An arginine at the end of a flexible, glycine-rich loop is the most distinctive residue of this site on a periplasmic heavy metal sensor from Acidobacteriaceae. The binder is a nanobody, and both chains are numbered sequentially, not by an antibody scheme.

Target sequence: MTGNSTASGSSSGSGVQFGPPRRWWDDKSAMKTVGISSEQKKNMDAIFDANKPAILSSYQSFLKEQSKLSAISKNSQADKASLFAQIDAVNQARASLQKTVAQMYLEIRQVMSSQQIEKLEKLQ

Starting nanobody: QVQLQESGGGLVQPGGSLRLSCSASGSIRSDDNMGWYRQALGKQRELVANIFSGWLILYIDSVKGRFTISRDNAKNMVYLQMNSLKPEDTAVYFCNAQVSVRIASAYYRDYWGQGTQVTVSS

Predicted starting complex, target first:
Amino acid sequence: MTGNSTASGSSSGSGVQFGPPRRWWDDKSAMKTVGISSEQKKNMDAIFDANKPAILSSYQSFLKEQSKLSAISKNSQADKASLFAQIDAVNQARASLQKTVAQMYLEIRQVMSSQQIEKLEKLQ
Amino acid sequence: QVQLQESGGGLVQPGGSLRLSCSASGSIRSDDNMGWYRQALGKQRELVANIFSGWLILYIDSVKGRFTISRDNAKNMVYLQMNSLKPEDTAVYFCNAQVSVRIASAYYRDYWGQGTQVTVSS
């Protein structure tokens, strides 16, 4: 166990961020270690494909709101109300992305046995 | 952890082409995402193209139809083919990897290469 935590607000590129989901079941090493069958992989692919439009839409919205915040931050004449509103918009878009990704990963876990889930957790 | 190294930059005339390459090594998995960003002098770094392993390729509007991103997972390489180059494309181009903190997680860290200069001038 490490007691080390990274301070929020350190330079970008050094912190942990929430973002686009991954298809971990495509990785051959992970598939073998967890014991994912061909049928399970097929089901996981279908779950991803069903969730993909919502995830893509929420990710694109998040990128758009982040771009707007970046533009306001460069404007030395930006007023407080516009800045705060855009911060709120970015956080709302981030939450929407988190929900769409969480929904997909919950469905992925539902096709796994408890033993497979335990093996996946140990890969960390 | 993850090391990224870009190559293929250079000086080219408007309308010309360049192909950038990025070699990835270290703890990168085939399901991690990769992309290209650029930073022009005095400007903020901006996305150019992302390739989401297994499902999507995204481009910013200003490069659509001119730039093509591709990835070779067996070689841990990502490429950016840049055609019909314009002076506005002049920038340092950075390879990026979005490497998951944990398997089955959407939390990630960005890793960056050191950049390769692309200059488009007549």
């Amino acid at each position: 166990m490490t007691g080390n935590s990274t301070a929020s607000g350190s330079s970008s590129g050094s912190g942990v961020q929430f973002g686009p989901p991954r298809r971990w079941w495509d990785d051959k090493s992970a598939m073998k270690t967890v014991g994912i069958s061909s049928e399970q992989k097929k089901n996981m692919d279908a779950i991803f494909d069903a969730n993909k439009p919502a995830i893509l839409s929420s990710y694109q919205s998040f990128l758009k709101e982040q771009s707007k915040l970046s533009a306001i931050s460069k404007n030395s004449q930006a007023d407080k109300a516009s800045l705060f509103a855009q911060i709120d918009a970015v956080n709302q878009a981030r939450a929407s992305l988190q929900k769409t990704v969480a929904q997909m990963y919950l469905e992925i876990r539902q096709v796994m046995s408890s033993q497979q889930i335990e093996k996946l957790e140990k890969l960390q | 952890q993850v090391q990224l190294q870009e190559s293929g930059g250079g000086l080219v005339q408007p309308g010309g082409s360049l192909r950038l390459s990025c070699s990835a090594s270290g703890s990168i998995r085939s399901d991690d995402n990769m992309g290209w960003y650029r930073q022009a002098l005095g400007k903020q770094r901006e996305l150019v193209a992302n390739i989401f392993s297994g499902w999507l390729i995204l481009y910013i509007d200003s490069v659509k139809g001119r730039f093509t991103i591709s990835r070779d997972n067996a070689k841990n390489m990502v490429y950016l083919q840049m055609n019909s180059l314009k002076p506005e494309d002049t920038a340092v181009y950075f390879c990026n990897a979005q490497v998951s903190v944990r398997i089955a997680s959407a939390y990630y860290r960005d890793y960056w290469g050191q950049g390769t200069q692309v200059t488009v001038s007549s």

All structures and binding outcomes here are computational estimates, and none has been measured. In the starting model, that arginine, Arg22, forms salt bridges with the binder's Asp31 and Asp32 in CDR1. CDR3 runs along the target's loop and reaches its Trp24 and C-terminus, while CDR2 rests against a helix. Each trial makes binder replacements in the best design so far and is compared with it.

## Trial 1: Y108V and R109L

Together, Y108V and R109L in CDR3 are predicted to diminish binding. Val108 keeps the backbone hydrogen bond to target Gln17 but loses the tyrosine's contacts with Phe18 and Gly19. Leu109 still meets target Val16 but lacks the arginine's hydrogen bond to the Ser14 backbone. Either loss could be responsible.

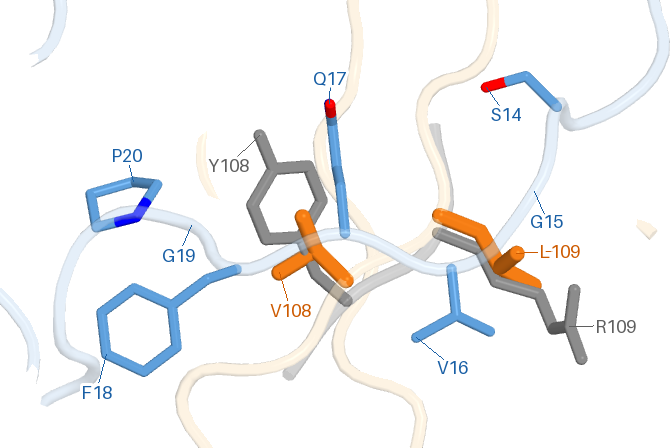
Y108V and R109L beside target Ser14 to Pro20, with old side chains gray, new ones orange and target residues blue. Only one of the repeated predictions is pictured each time, with dashes for its possible hydrogen bonds; a bond that most other predictions lack is treated as absent in the text.

## Trial 2: A104V

A104V in CDR3 is predicted to be harmful. Valine keeps the alanine's contacts with target Trp24 and Leu120 and adds Tyr105 and Gln124. However, binder residues 108 and 109 lose contacts with the target loop, suggesting that the extra bulk displaces CDR3.

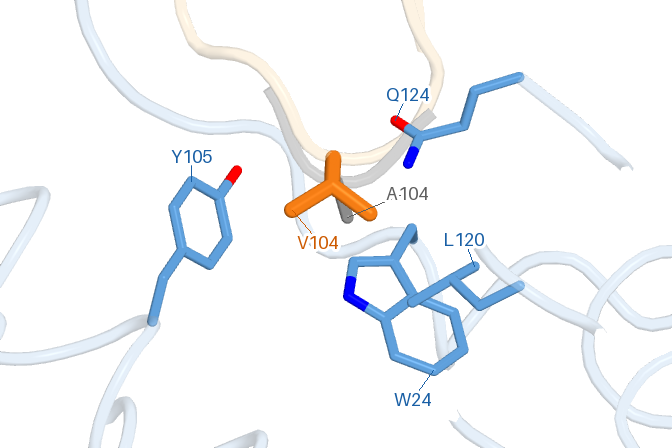
A104V with target Trp24, Tyr105, Leu120 and Gln124.

## Trial 3: S105D

S105D in CDR3 is predicted to be neutral and is not kept. Serine only grazes target Arg22 and Tyr105. Aspartate hydrogen-bonds to Tyr105 through its backbone, but its charge finds no partner.

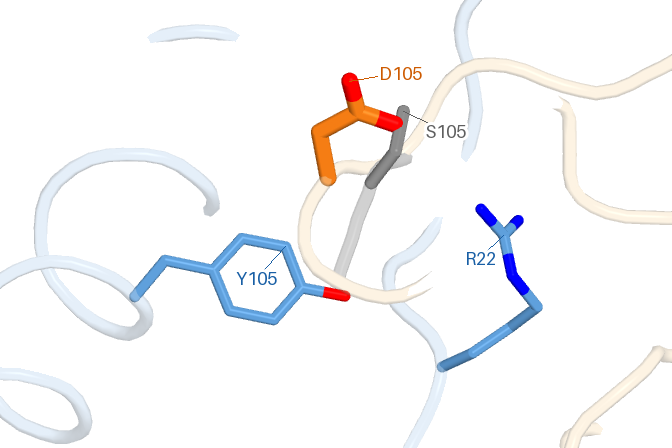
S105D with target Arg22 and Tyr105.

## Trial 4: S100Y

S100Y in CDR3 is predicted to boost binding and is carried forward. Serine contacts only target Arg22, whereas tyrosine also lies against Pro21 and hydrogen-bonds to the Pro20 backbone. A ring tipped with a hydroxyl probably suits this turn, where prolines offer nonpolar surface beside backbone carbonyls.

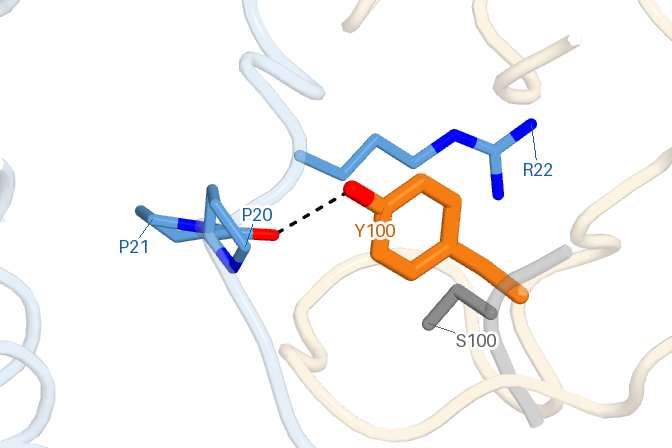
S100Y with target Pro20, Pro21 and Arg22.

## Trial 5: A106L

With A106L in CDR3, the design is predicted to bind worse. Alanine sits against target Phe18 and Pro21 and forms a backbone hydrogen bond with Gly19. Leucine reaches target Val101 but loses Phe18 and that bond, and the binder shifts. The space appears too tight for leucine.

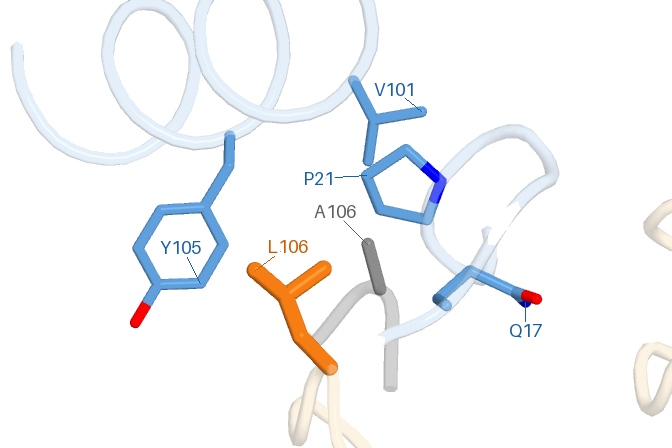
A106L with target Gln17, Pro21, Val101 and Tyr105, the old binder laid onto the new pose.

## Trial 6: L56G and R102K

L56G in CDR2 and R102K in CDR3 are jointly predicted to be advantageous, and both are kept. The binder's leucine only brushes target Leu56, and glycine makes no lasting contact. Lysine meets target Gln124 as arginine does. Elsewhere, binder Tyr108 gains a hydrogen bond to target Tyr59, and binder Asp31 no longer lies close to the like-charged target Asp27. These indirect changes may help, but neither replacement can be credited alone.

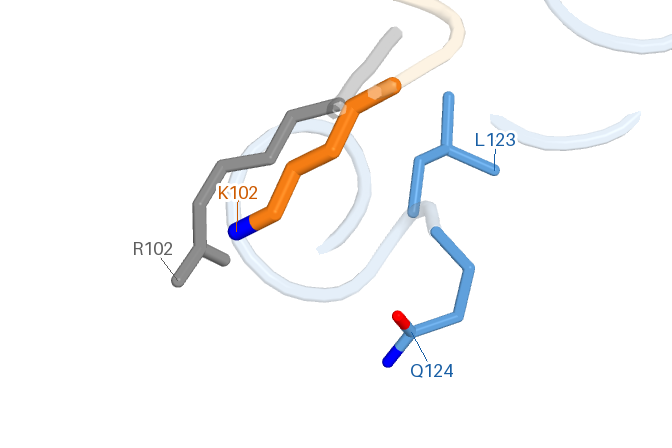
R102K with target Leu123 and Gln124.

## Trial 7: I103W

I103W in CDR3 is predicted to be deleterious. Tryptophan spreads across target Arg22, Asp27, Leu123 and Gln124, but the isoleucine's backbone hydrogen bond with Gln124 is absent. The large ring may fit poorly here despite touching more of the target.

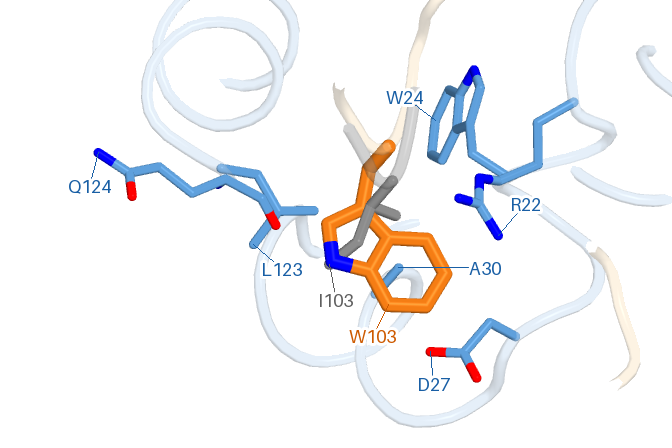
I103W with target Arg22, Trp24, Asp27, Leu123 and Gln124.

## Trial 8: D31N and A104G

Combining D31N in CDR1 with A104G in CDR3 is predicted to be damaging. Asparagine trades the salt bridge with target Arg22 for a hydrogen bond, although binder Asp32 gains a bridge to it. Glycine lacks the methyl group that rests against target Trp24 and Leu120. Either change could explain the result.

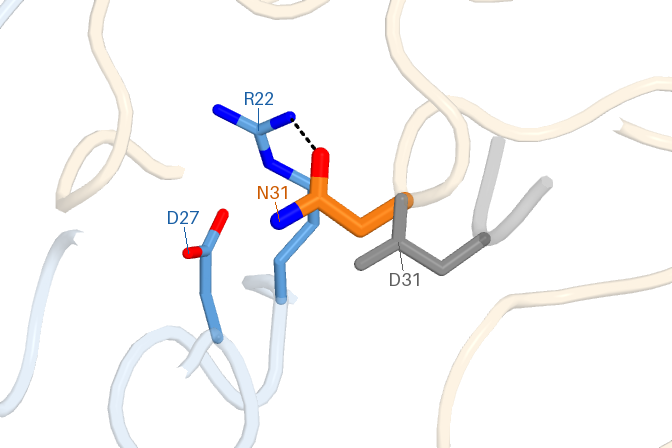
D31N with target Arg22 and Asp27.

## Trial 9: F52M

F52M in CDR2 is predicted to be beneficial and enters the best design so far. Both side chains lie against target Tyr59, and binder Asp32 regains its salt bridge with target Arg22. Flexible methionine may let neighboring residues settle, though its own contacts do not explain the gain.

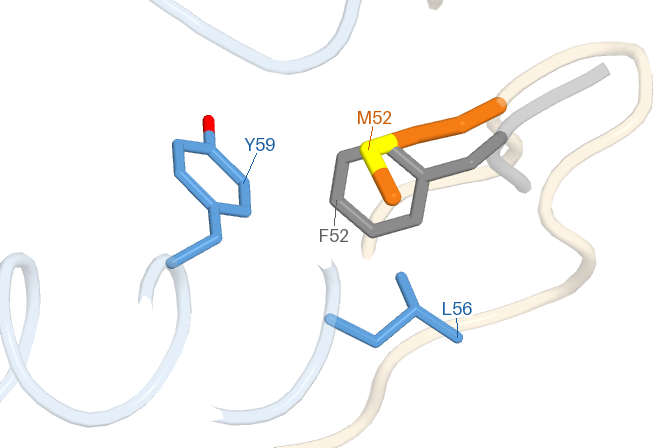
F52M with target Leu56 and Tyr59.

## Trial 10: D110S

D110S in CDR3 is predicted to be tolerated but is not adopted. The backbone hydrogen bond with target Ser14 disappears, and serine only skims Gly15. This outer part of the loop seems to need neither that bond nor the charge.

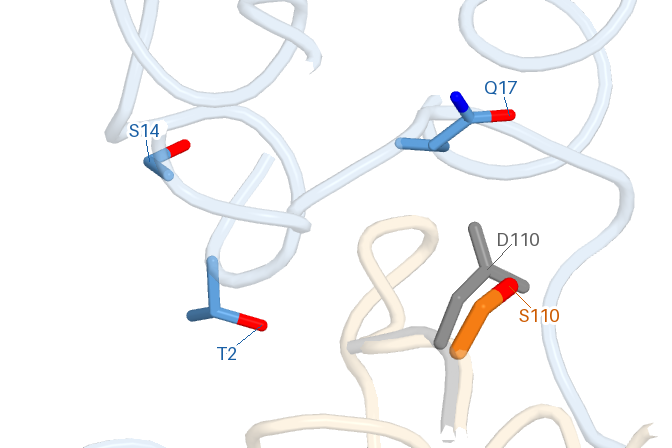
D110S with target Thr2, Ser14 and Gln17.

## Trial 11: G56L and Y107D

The pair G56L in CDR2 and Y107D in CDR3 is predicted to diminish binding. Tyrosine covers target Val16 and Phe18, while aspartate loses Phe18 and puts a charge beside nonpolar surface. Leucine reaches target Pro20, but binder Trp55 loses target Ile55 and Met104, and binder Met52 leaves target Tyr59. Both replacements may contribute.

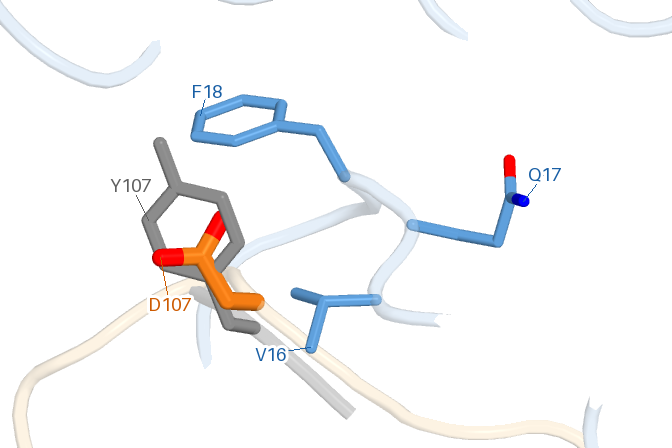
Y107D with target Val16, Gln17 and Phe18.

## Trial 12: Q98V

Q98V in CDR3 is predicted to be severely damaging. Glutamine has only slight contact with target Tyr59, and valine has no persistent contact, so direct interactions do not explain so large an effect. Binder Ile103 loses target Trp24 and its backbone bond with Gln124, hinting that the glutamine supports the shape of CDR3.

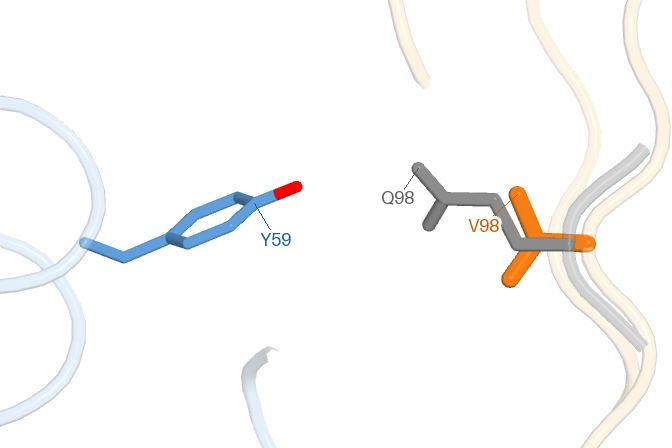
Q98V with target Tyr59.

## Trial 13: A104R

A design carrying A104R in CDR3 is predicted to bind worse. Arginine retains target Trp24 and Leu120, adding a salt bridge with Glu121 and a hydrogen bond to the Leu120 backbone. The contacts alone do not explain the decline. Together with the valine result, it suggests that this spot accommodates larger side chains poorly.

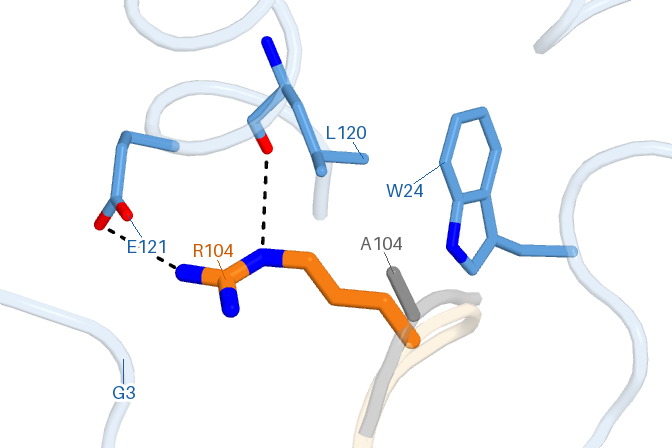
A104R with target Trp24, Leu120 and Glu121.

## Trial 14: I103V

I103V in CDR3 is predicted to be harmless and is not retained. Valine keeps target Leu123 and gains a backbone hydrogen bond to Arg22, while losing Trp24 and Gln124. Because the Gln124 bond is dispensable here, bulk is the likelier problem with tryptophan.

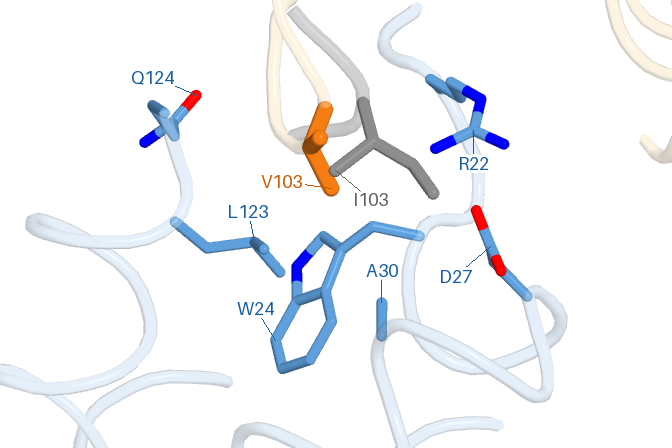
I103V with target Arg22, Trp24, Leu123 and Gln124.

## Trial 15: Y59F

Y59F in the binder's CDR2 is predicted to be neutral, and the tyrosine stays. Either ring merely brushes target Gln60, so the hydroxyl appears to contribute little.

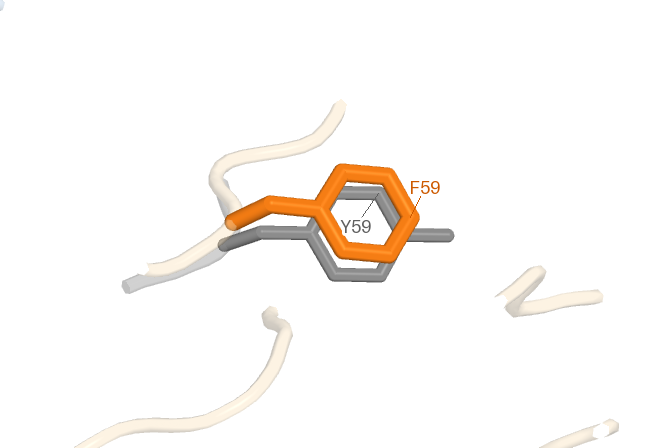
Y59F, with no target residue close enough to be drawn.

## Trial 16: D31K

D31K in CDR1 is predicted to be harmful. The salt bridge with target Arg22 is lost, and lysine forms none with the nearby Asp26 or Asp27. Binder Arg29 also loses its bridge to Asp27. As the asparagine trial also suggests, this position probably needs a negative charge facing Arg22.

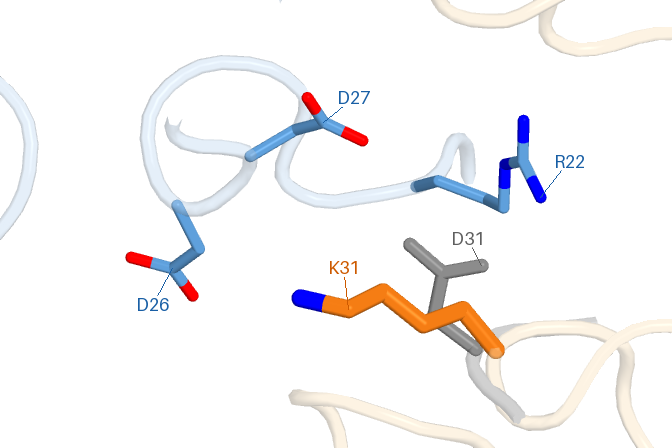
D31K with target Arg22, Asp26 and Asp27.

## Trial 17: G54Y and S105D

G54Y in CDR2 with S105D in CDR3 is predicted to be tolerated, and neither is kept. Where glycine has only faint contacts, tyrosine lies against target Arg22, Arg23 and Phe48 and hydrogen-bonds to the Arg23 backbone. Asp105 remains peripheral. Binder Ile103 loses target Trp24 and its backbone bond with Gln124, which may offset the gains.

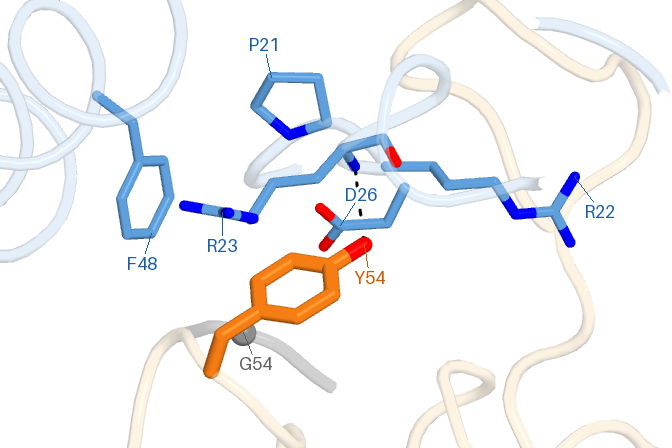
G54Y with target Pro21, Arg22, Arg23, Asp26 and Phe48.

## Trial 18: G56S and Y108F

G56S in CDR2 and Y108F in CDR3 are together predicted to be neutral and are not carried forward. Serine adds contact with target Leu56. Phenylalanine loses the hydrogen bond to target Tyr59 but keeps the Gln17 backbone bond and covers Phe18 and Gly19. The ring may therefore matter more than its hydroxyl.

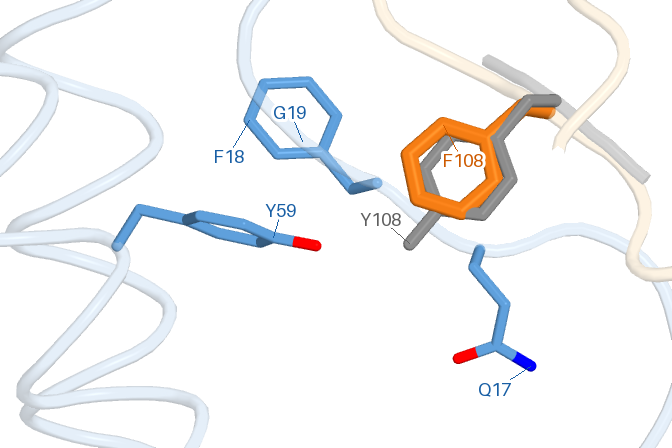
Y108F with target Gln17, Phe18, Gly19 and Tyr59.

## The final design

The overall best design comes from trial 9 and carries F52M, L56G, S100Y and R102K. It is predicted to bind far better than the starting nanobody, and its interface is modelled with confidence.

Final sequence: QVQLQESGGGLVQPGGSLRLSCSASGSIRSDDNMGWYRQALGKQRELVANIMSGWGILYIDSVKGRFTISRDNAKNMVYLQMNSLKPEDTAVYFCNAQVYVKIASAYYRDYWGQGTQVTVSS

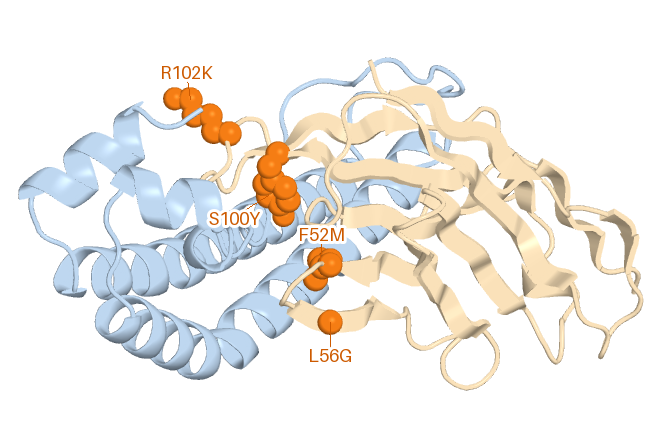
The final complex, with the target pale blue, the binder pale orange and side chains that differ from the start as orange spheres.

## What the target favors

The predictions favor a CDR3 that follows the target loop, with backbone hydrogen bonds from binder positions 106 and 108 to Gly19 and Gln17. They favor tyrosine at 100 against the proline turn and, on the evidence of paired replacements, aromatic rings at 107 and 108. Alanine is preferred at 104 and 106, and isoleucine or valine at 103. In CDR1, Asp31 and Asp32 supply the negative charge facing target Arg22.

In CDR2, methionine is favored at 52 against target Tyr59. Binder Trp55, never varied, lies against the target's prolines and helical residues including Phe48, Ile55 and Met104. A small residue at 56 and lysine at 102 are supported only alongside other changes, while binder positions 59, 105 and 110 appear permissive.

The predictions argue against extra bulk at 103, 104 and 106, against a positive charge at 31, and most strongly against replacing Gln98 with valine, even though that glutamine hardly meets the target.